# Designing a minibinder against a hookworm guanylate cyclase

The target was a guanylate cyclase from the hookworm Ancylostoma ceylanicum, possibly just one domain of the enzyme.

Target sequence: MWKIPPHELRKTTHKTRSQSFISSSSVNNSKVLETQSETDRMCYFYRGKDALAAFKHSVMLRFEEHTNAEFRKMRQIEHDNLNRFVGIAVDNGMIYSLWRFCARGTLQGVITKGSLPMDTIFIQSMMMDIASGLNYIHESSMTVHGRLTSQNCVVDDRWQVKVSYYGMSSIKEYEQRTLEEQLWTAPELLRGEVDDVGTKEADVYSFAIIASEMITKKPAWDLDNRKESAKGLFGPEM

Starting minibinder, 77 residues: MDDIRERLEELKGRKPSREELDEAFEEIMDAEYENLGEFVEVFMEFLQVLMEYKEDNDGDEDIIDEFFDRFLDYLRR

The predicted pose of the binder on its target:
């Protein structure tokens, strides 16, 4: 069930200008899906009537028993603040992790578009959504998230926040954190002082960065409007 | 833990000074928590106090950013 044949997936028709302005019917996930553009890290599929968001993974994955067992466990997770994991597809050497499409997109996207409600109680509820999902992960056999960012949280049509990109230890073991992902990465992880898989403390750090984005309504560290570049914040070791 | 929650309830009930906010922050960050959920509940209450403080002090628009910078600095130690 979790291993999805690529022929069951139909990639969205990628249209830039005319499709991106179809908003009057945006309550339907399939119609919202057609407005999404593929990026280096993400693309979008239909599987029958189901709209899916996919992360692209450029790693070698061996489907050993412990890896398969993890994907089966991820398929069984039912939690209001964890996004639904659908499965893994392999196509032409690219590994796709398939997740339920959420109509409002990523949390980062919601923040940068300025569509986030101004009500402080509403923001607190969204922060509790993320904390609840993260707490579940910390108490589960996954133990840590390790890659928590506002790009890895999604928002559904009811404004509930769901943590995505959880599990997948066999994939994460071989994935390097991008420069952008490092904005949410605890310094001790960046310095190699703890296991690269992550720690519960490092996940709390990532949560704090996400909280700052929601409350200030600015991107992580607000580098464009702040004192110094990312290099200046982290400083090269001499 | 109950001491921190009582402190936060007192701050909600009256207009705190900046020094009281600084002290509450340090106490929150120095405390021991059983799990992430417990920390988040306490930190959310503190943020509510900060937001009310910001509304009462229009000239202090940067206070929330300032405390988040301190929070991140504390975590980066």
């Amino acid at each position: 069930m979790w291993k999805i044949p690529p022929h069951e997936l139909r990639k969205t028709t990628h249209k830039t200008r005319s499709q991106s302005f179809i908003s009057s019917s945006s309550v339907n996930n399939s119609k919202v899906l057609e407005t999404q553009s593929e990026t280096d890290r993400m693309c979008y599929f239909y599987r029958g009537k189901d709209a899916l968001a996919a992360f692209k993974h450029s790693v070698m994955l061996r489907f050993e028993e412990h890896t398969n067992a993890e994907f089966r466990k991820m398929r069984q997770i039912e939690h209001d603040n964890l996004n639904r994991f659908v499965g893994i597809a392999v196509d032409n050497g690219m590994i796709y992790s398939l997740w339920r499409f959420c109509a409002r997109g990523t949390l980062q996207g919601v923040i940068t578009k300025g569509s986030l409600p101004m009500d402080t109680i509403f923001i607190q509820s969204m922060m509790m959504d993320i904390a609840s999902g993260l707490n579940y992960i910390h108490e589960s056999s996954m133990t840590v998230h390790g890659r928590l960012t506002s790009q890895n949280c999604v928002v559904d049509d009811r404004w509930q926040v769901k943590v995505s990109y959880y599990g997948m230890s066999s994939i994460k073991e071989y994935e390097q954190r991008t420069l952008e992902e490092q904005l949410w990465t605890a310094p001790e992880l960046l310095r190699g002082e703890v296991d690269d898989v992550g720690t519960k403390e490092a996940d709390v750090y990532s949560f704090a960065i996400i909280a700052s984005e929601m409350i200030t309504k600015k991107p992580a560290w607000d580098l464009d409007n702040r004192k110094e570049s990312a290099k200046g914040l982290f400083g090269p070791e001499m | 833990m109950d001491d921190i929650r009582e402190r936060l309830e007192e701050l909600k009930g009256r207009k705190p000074s900046r020094e009281e906010l600084d002290e509450a922050f340090e106490e929150i960050m120095d405390a021991e928590y059983e799990n992430l959920g417990e920390f988040v509940e306490v930190f959310m209450e503190f943020l509510q106090v900060l937001m009310e403080y910001k509304e009462d002090n229009d000239g202090d628009e940067d206070i929330i950013d300032e405390f988040f910078d301190r929070f991140l600095d504390y975590l980066r130690r």

The site was mostly helical. It included target residues between Thr120 and His138, Pro187, much of the stretch from Val204 to Thr216, and the loop residues Lys218 and Trp221.

All structures and effects on binding described here came from prediction, and none was tested in a laboratory. Each round applied its changes to the best design so far, called the reference.

## Round 1: F68M

Binder Phe68 lay in helix 4, but its partners were unknown because the starting design could not be placed reliably on the target. Methionine was predicted to strengthen binding, and this variant became the reference. Met68 rested against target Ser212, Ile215 and Thr216, where a flexible chain probably fitted more easily than a rigid ring.

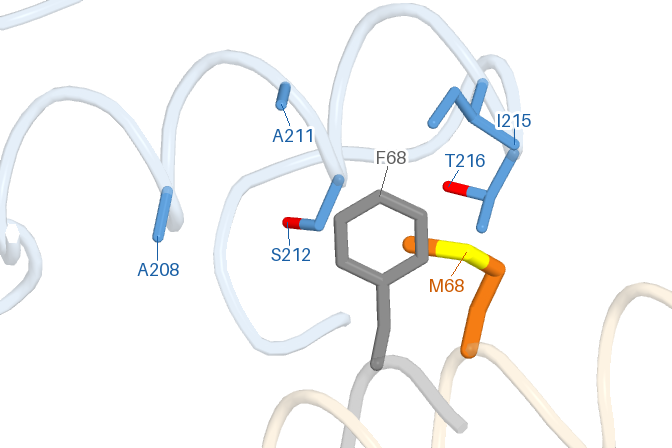
F68M with target Ala208, Ala211, Ser212, Ile215 and Thr216; close-ups show old side chains in gray, new ones in orange and target residues in blue. Throughout, dashed lines are the polar contacts of just the one model drawn; the text follows the consensus of the predictions, so the two can differ.

## Round 2: R76G

Binder Arg76, in helix 4, touched target Trp221 and Leu233 and formed a salt bridge with Glu228, but lay near the positive Arg226. The change was predicted to be harmless, and the reference stayed. Gly76 only grazed target Pro187 and Tyr205, and binder Leu72 left target Ser212. Relief of charge repulsion may have offset the lost contacts.

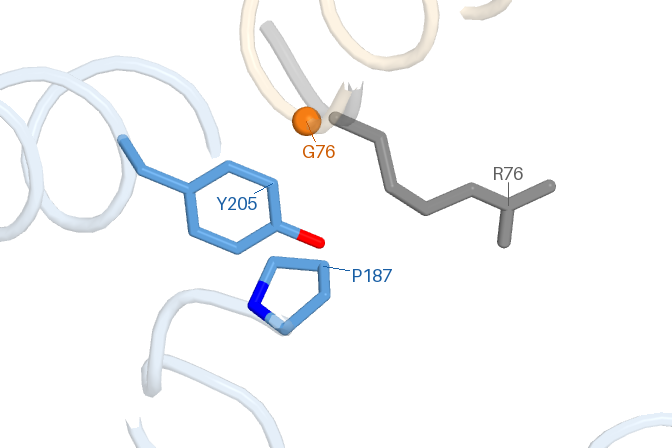
R76G with target Pro187 and Tyr205, the old binder overlaid on the new pose.

## Round 3: L47Y + L72I

Binder Leu47, in helix 3, lay against target Ile215, while Leu72, in helix 4, met target Ser212 and Trp221. The variant was predicted to bind far better, and both changes were kept.

Tyr47 held target Ile215 and also reached Thr120. Ile72 sat on target Tyr205 and Ile209, and binder Arg76 gained target Pro187. The longer tyrosine and the differently branched isoleucine could each have improved the fit, but this round did not separate them.

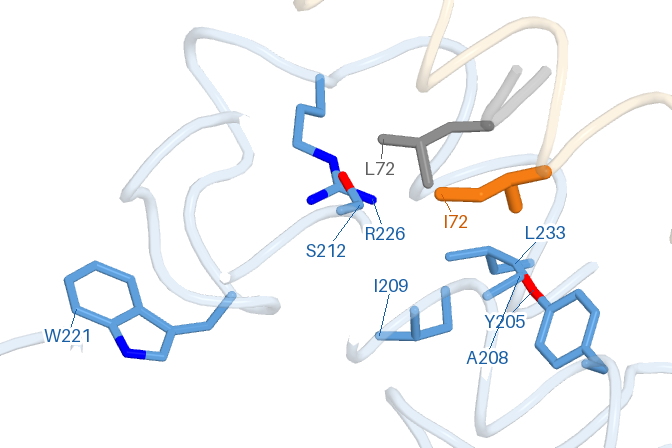
L72I among target residues including Tyr205, Ile209, Ser212 and Trp221.

## Round 4: G37V

Binder Gly37, in helix 3, scarcely reached target Met128 and Ala131. Valine was predicted to be helpful and was carried forward. It packed against both residues and Ser132, probably filling space that glycine left empty. Elsewhere, binder Glu41, Met68 and Ile72 gained target Met128, Ala211 and Ala208, respectively, suggesting that both helices sat more snugly.

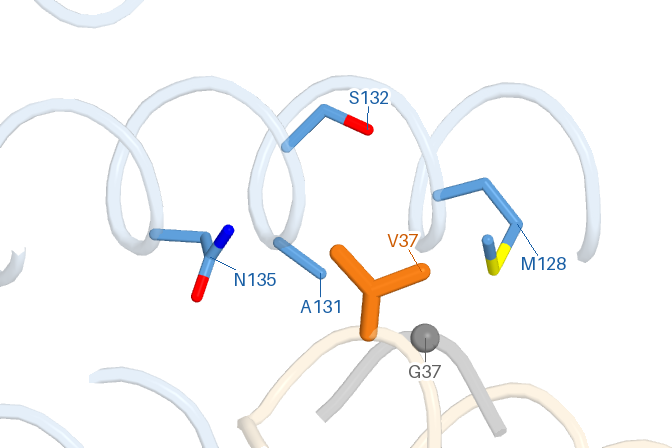
G37V with target Met128, Ala131, Ser132 and Asn135.

## Round 5: F71Q + L75M

In binder helix 4, Phe71 touched target Ala208, and Leu75 touched target Val204 and Tyr205. Predicted binding was about the same, so neither change was kept. Gln71 stayed on target Ala208 and hydrogen-bonded to its backbone, while Met75 added Ala208 to the leucine's partners. The cost of taking a polar amide out of water may have cancelled any gain.

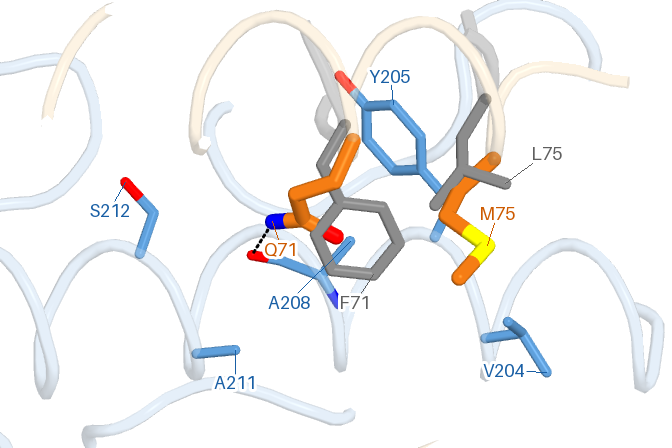
F71Q + L75M with target Val204, Tyr205, Ala208, Ala211 and Ser212.

## Round 6: L36I + R76G

Binder Leu36, in helix 3, contacted target Ala131, Leu134, Val204 and Phe207. Binder Arg76 now lay on target Pro187 and Tyr205, with a hydrogen bond to Tyr205 and a salt bridge to Asp224. The pair gave a better predicted binder, which became the reference.

Ile36 exchanged target Ala131 for Asn135, while Gly76 made almost no contact. Binder Phe39 gained target Val204, and Met44 gained target Met128 and a backbone hydrogen bond to Gln124. Since R76G alone had been neutral, isoleucine's shape was the likelier cause, although that earlier test used a different reference.

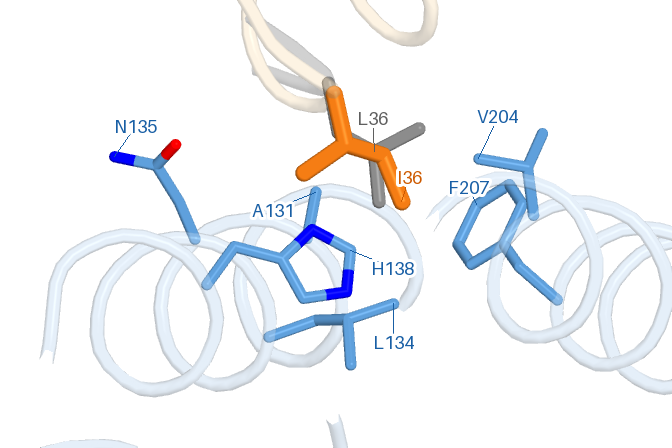
L36I with target Ala131, Leu134, Asn135, His138, Val204 and Phe207.

## Round 7: Y47E + I72F

Binder Tyr47 touched target Thr120, Gln124 and Ile215, and Ile72 nestled among target Tyr205, Ala208, Ile209 and Trp221. These changes were predicted to weaken binding greatly and were dropped.

Glu47 hydrogen-bonded to target Gln124 and kept Ile215 but lost Thr120. Phe72 traded target Tyr205 and Trp221 for Ser212 and Leu223. Binder Ile36, Val40 and Met44 also lost contacts. A charge beside a nonpolar patch, an oversized ring, or both may have unseated the helices.

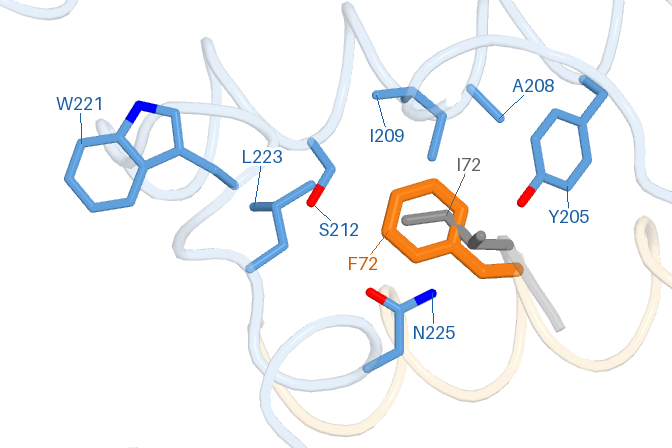
I72F among target residues including Tyr205, Ile209, Ser212, Trp221 and Leu223.

## Round 8: K15G + I64V

Binder Lys15, in a loop, had no lasting target contact, and Ile64, in helix 4, only brushed target Ile215. The pair was predicted to be harmless, leaving the reference unchanged. Gly15 and Val64 were just as uninvolved, which probably explained the result.

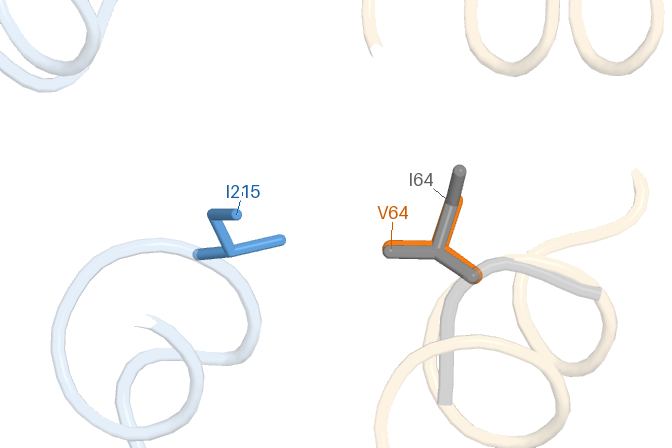
I64V with target Ile215.

## Round 9: L75W + G76F

Near the end of binder helix 4, Leu75 lay on target Val204 and Tyr205, and Gly76 skimmed target Pro187 and Tyr205. The variant was a far poorer predicted binder and was discarded.

Trp75 added target Pro187 and Ala208, and Phe76 pressed on target Pro187, Tyr205 and Trp221. However, binder Ile72 shifted from target Tyr205 to Ser212. The large rings may have gained their contacts at the expense of better packing nearby.

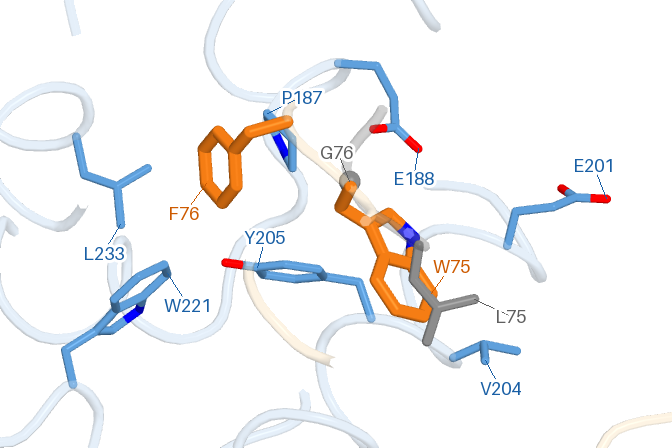
L75W + G76F among target residues including Pro187, Val204, Tyr205 and Trp221.

## Round 10: M68F

Binder Met68, in helix 4, contacted target Ala211, Ser212 and Ile215. With phenylalanine the design was predicted to bind more weakly, so methionine stayed. Phe68 had the same partners, but binder Val40 lost target Met127, and Met44 lost its hydrogen bond to target Gln124. In agreement with round 1, the stiff ring seemed to fit less well, perhaps disturbing helix 3.

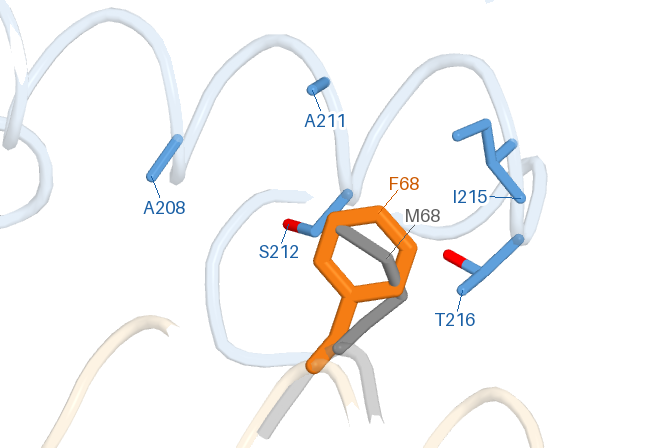
M68F with target Ala208, Ala211, Ser212, Ile215 and Thr216.

## Round 11: I36T

Binder Ile36, in helix 3, sat among target Leu134, Asn135, Val204 and Phe207. Threonine was predicted to be very harmful and was rejected. Thr36 only grazed target Leu134, Asn135, His138 and Val204, and binder Val40 and Met44 lost contacts too. Threonine branches like isoleucine but is smaller and polar, so this largely hydrophobic pocket apparently needed more nonpolar bulk.

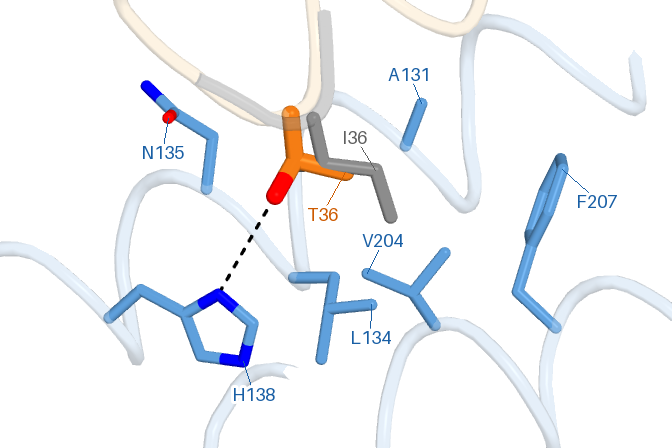
I36T with target Ala131, Leu134, Asn135, His138, Val204 and Phe207.

## Round 12: R5K

Binder Arg5, in helix 1, had no consistent partner on the target. Predicted binding was essentially unchanged, and the reference stood. Lys5 found no partner either, so keeping a positive charge outside the interface presumably altered little.

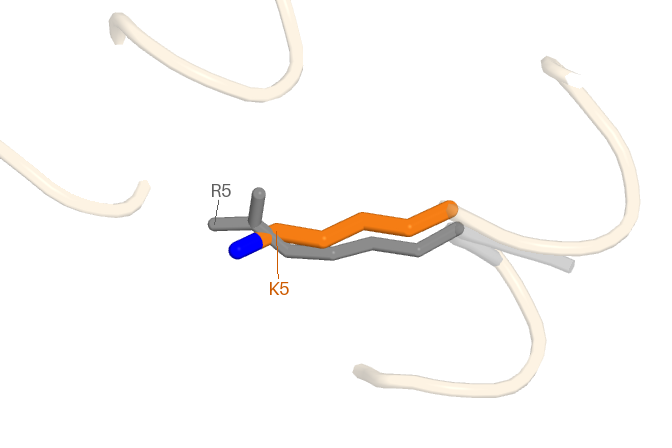
R5K, with no target residue near enough to draw.

## Round 13: Y47L + Q48N

In binder helix 3, Tyr47 spanned target Thr120, Gln124 and Ile215, and Gln48 leaned on target Gln124. The variant was predicted to bind about equally well and was not adopted.

Leu47 met target Met127 and Ile215, Asn48 hydrogen-bonded to target Gln124, and binder Met51 picked up target Thr120. Binder Val40 and Met44 lost target Met127 and Met128, respectively, so gains and losses may have balanced.

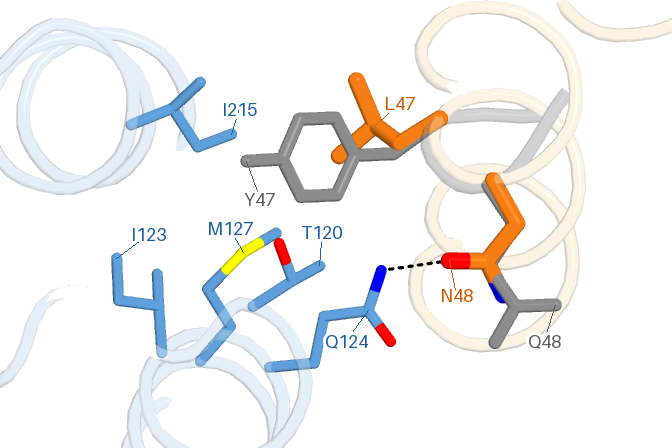
Y47L + Q48N with target Thr120, Ile123, Gln124, Met127 and Ile215.

## Round 14: E34K

Binder Glu34, in a loop, made no stable contact with the target. Reversing its charge was predicted to be harmless, and the reference remained. Lys34 also lacked a partner, probably why its charge mattered little. Nearby, binder Ile36 exchanged target Val204 for Ala131.

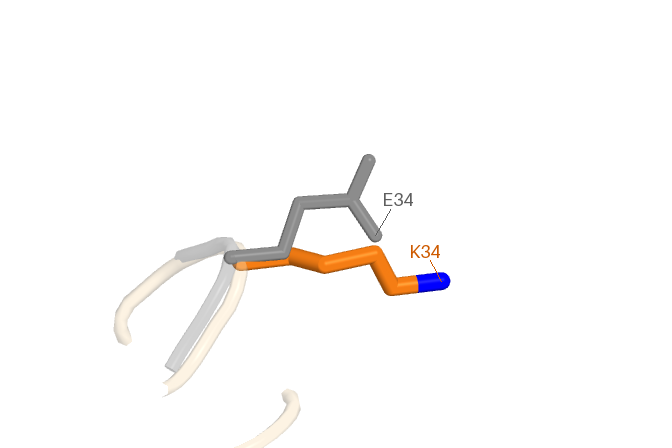
E34K, with no target residue close enough to show.

## Round 15: D73Y + G76F

In binder helix 4, Asp73 had no regular target partner, and Gly76 barely reached target Pro187 and Tyr205. The variant was predicted to bind far worse and was set aside.

Tyr73 lay against target Lys231 and Pro236 and hydrogen-bonded to the Gly235 backbone, while Phe76 covered target Pro187 and Tyr205. Helix 4 gained further contacts, but binder Ile36 and Phe39 lost target Val204, and Met44 lost target Met128. The binder may have tipped toward the target's C-terminal end, loosening helix 3.

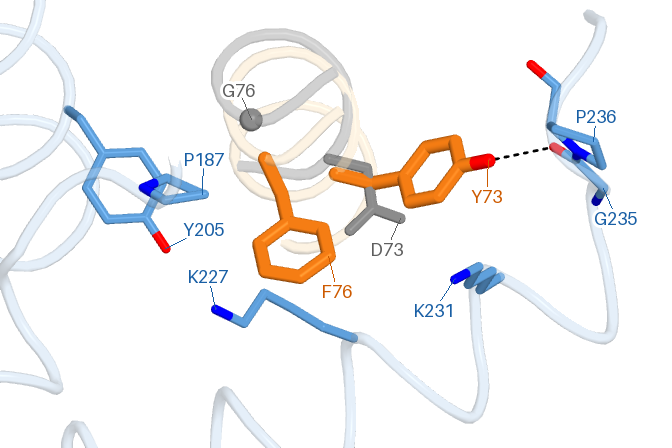
D73Y + G76F with target Pro187, Tyr205, Lys231, Gly235 and Pro236, the old binder overlaid on the new pose.

## Round 16: Y47L + G76A

Binder Tyr47 again began on target Thr120, Gln124 and Ile215, with Gly76 just brushing target Pro187 and Tyr205. The changes were predicted to be harmless but were not kept. Leu47 contacted target Met127 and Ile215, and Ala76 touched target Pro187. Binder Met51 again took over target Thr120, perhaps compensating for the missing ring.

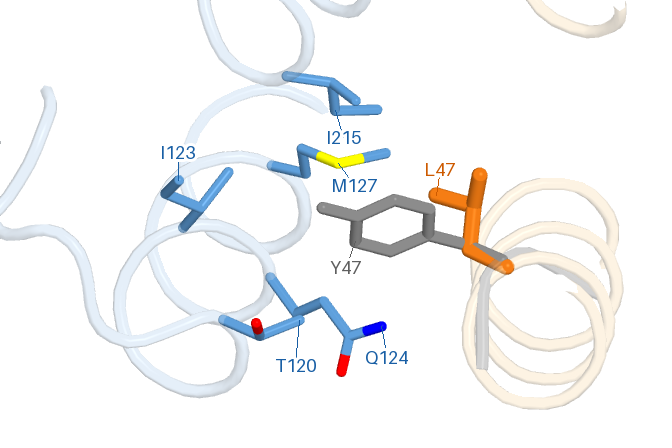
Y47L with target Thr120, Ile123, Gln124, Met127 and Ile215.

## The final design

The best design was the reference from round 6, carrying L36I + G37V + L47Y + F68M + L72I + R76G. It was predicted to bind far better than the start, through a confidently modelled interface on binder helices 3 and 4.

Final sequence: MDDIRERLEELKGRKPSREELDEAFEEIMDAEYENIVEFVEVFMEFYQVLMEYKEDNDGDEDIIDEFMDRFIDYLGR

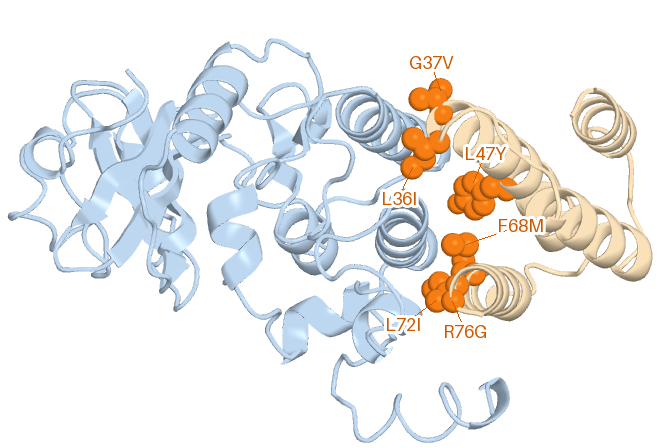
The final complex, with the target pale blue, the binder pale orange and side chains that differ from the start as orange spheres.

## What this target wanted from a binder

On binder helix 3, the predictions favored isoleucine at 36, facing target Leu134, Val204 and Phe207, and valine over glycine at 37, facing target Met128 and Ala131. Position 47 accepted tyrosine or leucine against target Ile215. Binder Phe39, Val40, Phe43 and Met44 completed this hydrophobic face but were never varied.

On helix 4, they favored flexible methionine at 68 and probably isoleucine at 72, against target Tyr205 and Ile209. Leucine's harmless return at 47 pointed to L72I as the main gain of round 3, though neither change was tried alone. Binder Phe71 and Leu75 added packing and tolerated joint replacement by glutamine and methionine, while the untested Asp65 formed a salt bridge with target Lys218. A small residue sufficed at 76.

The predictions argued against threonine at binder position 36 and phenylalanine at 68. They also disfavored Y47E + I72F, L75W + G76F and D73Y + G76F, although no single member of those pairs could be blamed. Overall, they favored well-fitted nonpolar side chains that kept both helices seated over extra aromatic bulk on helix 4.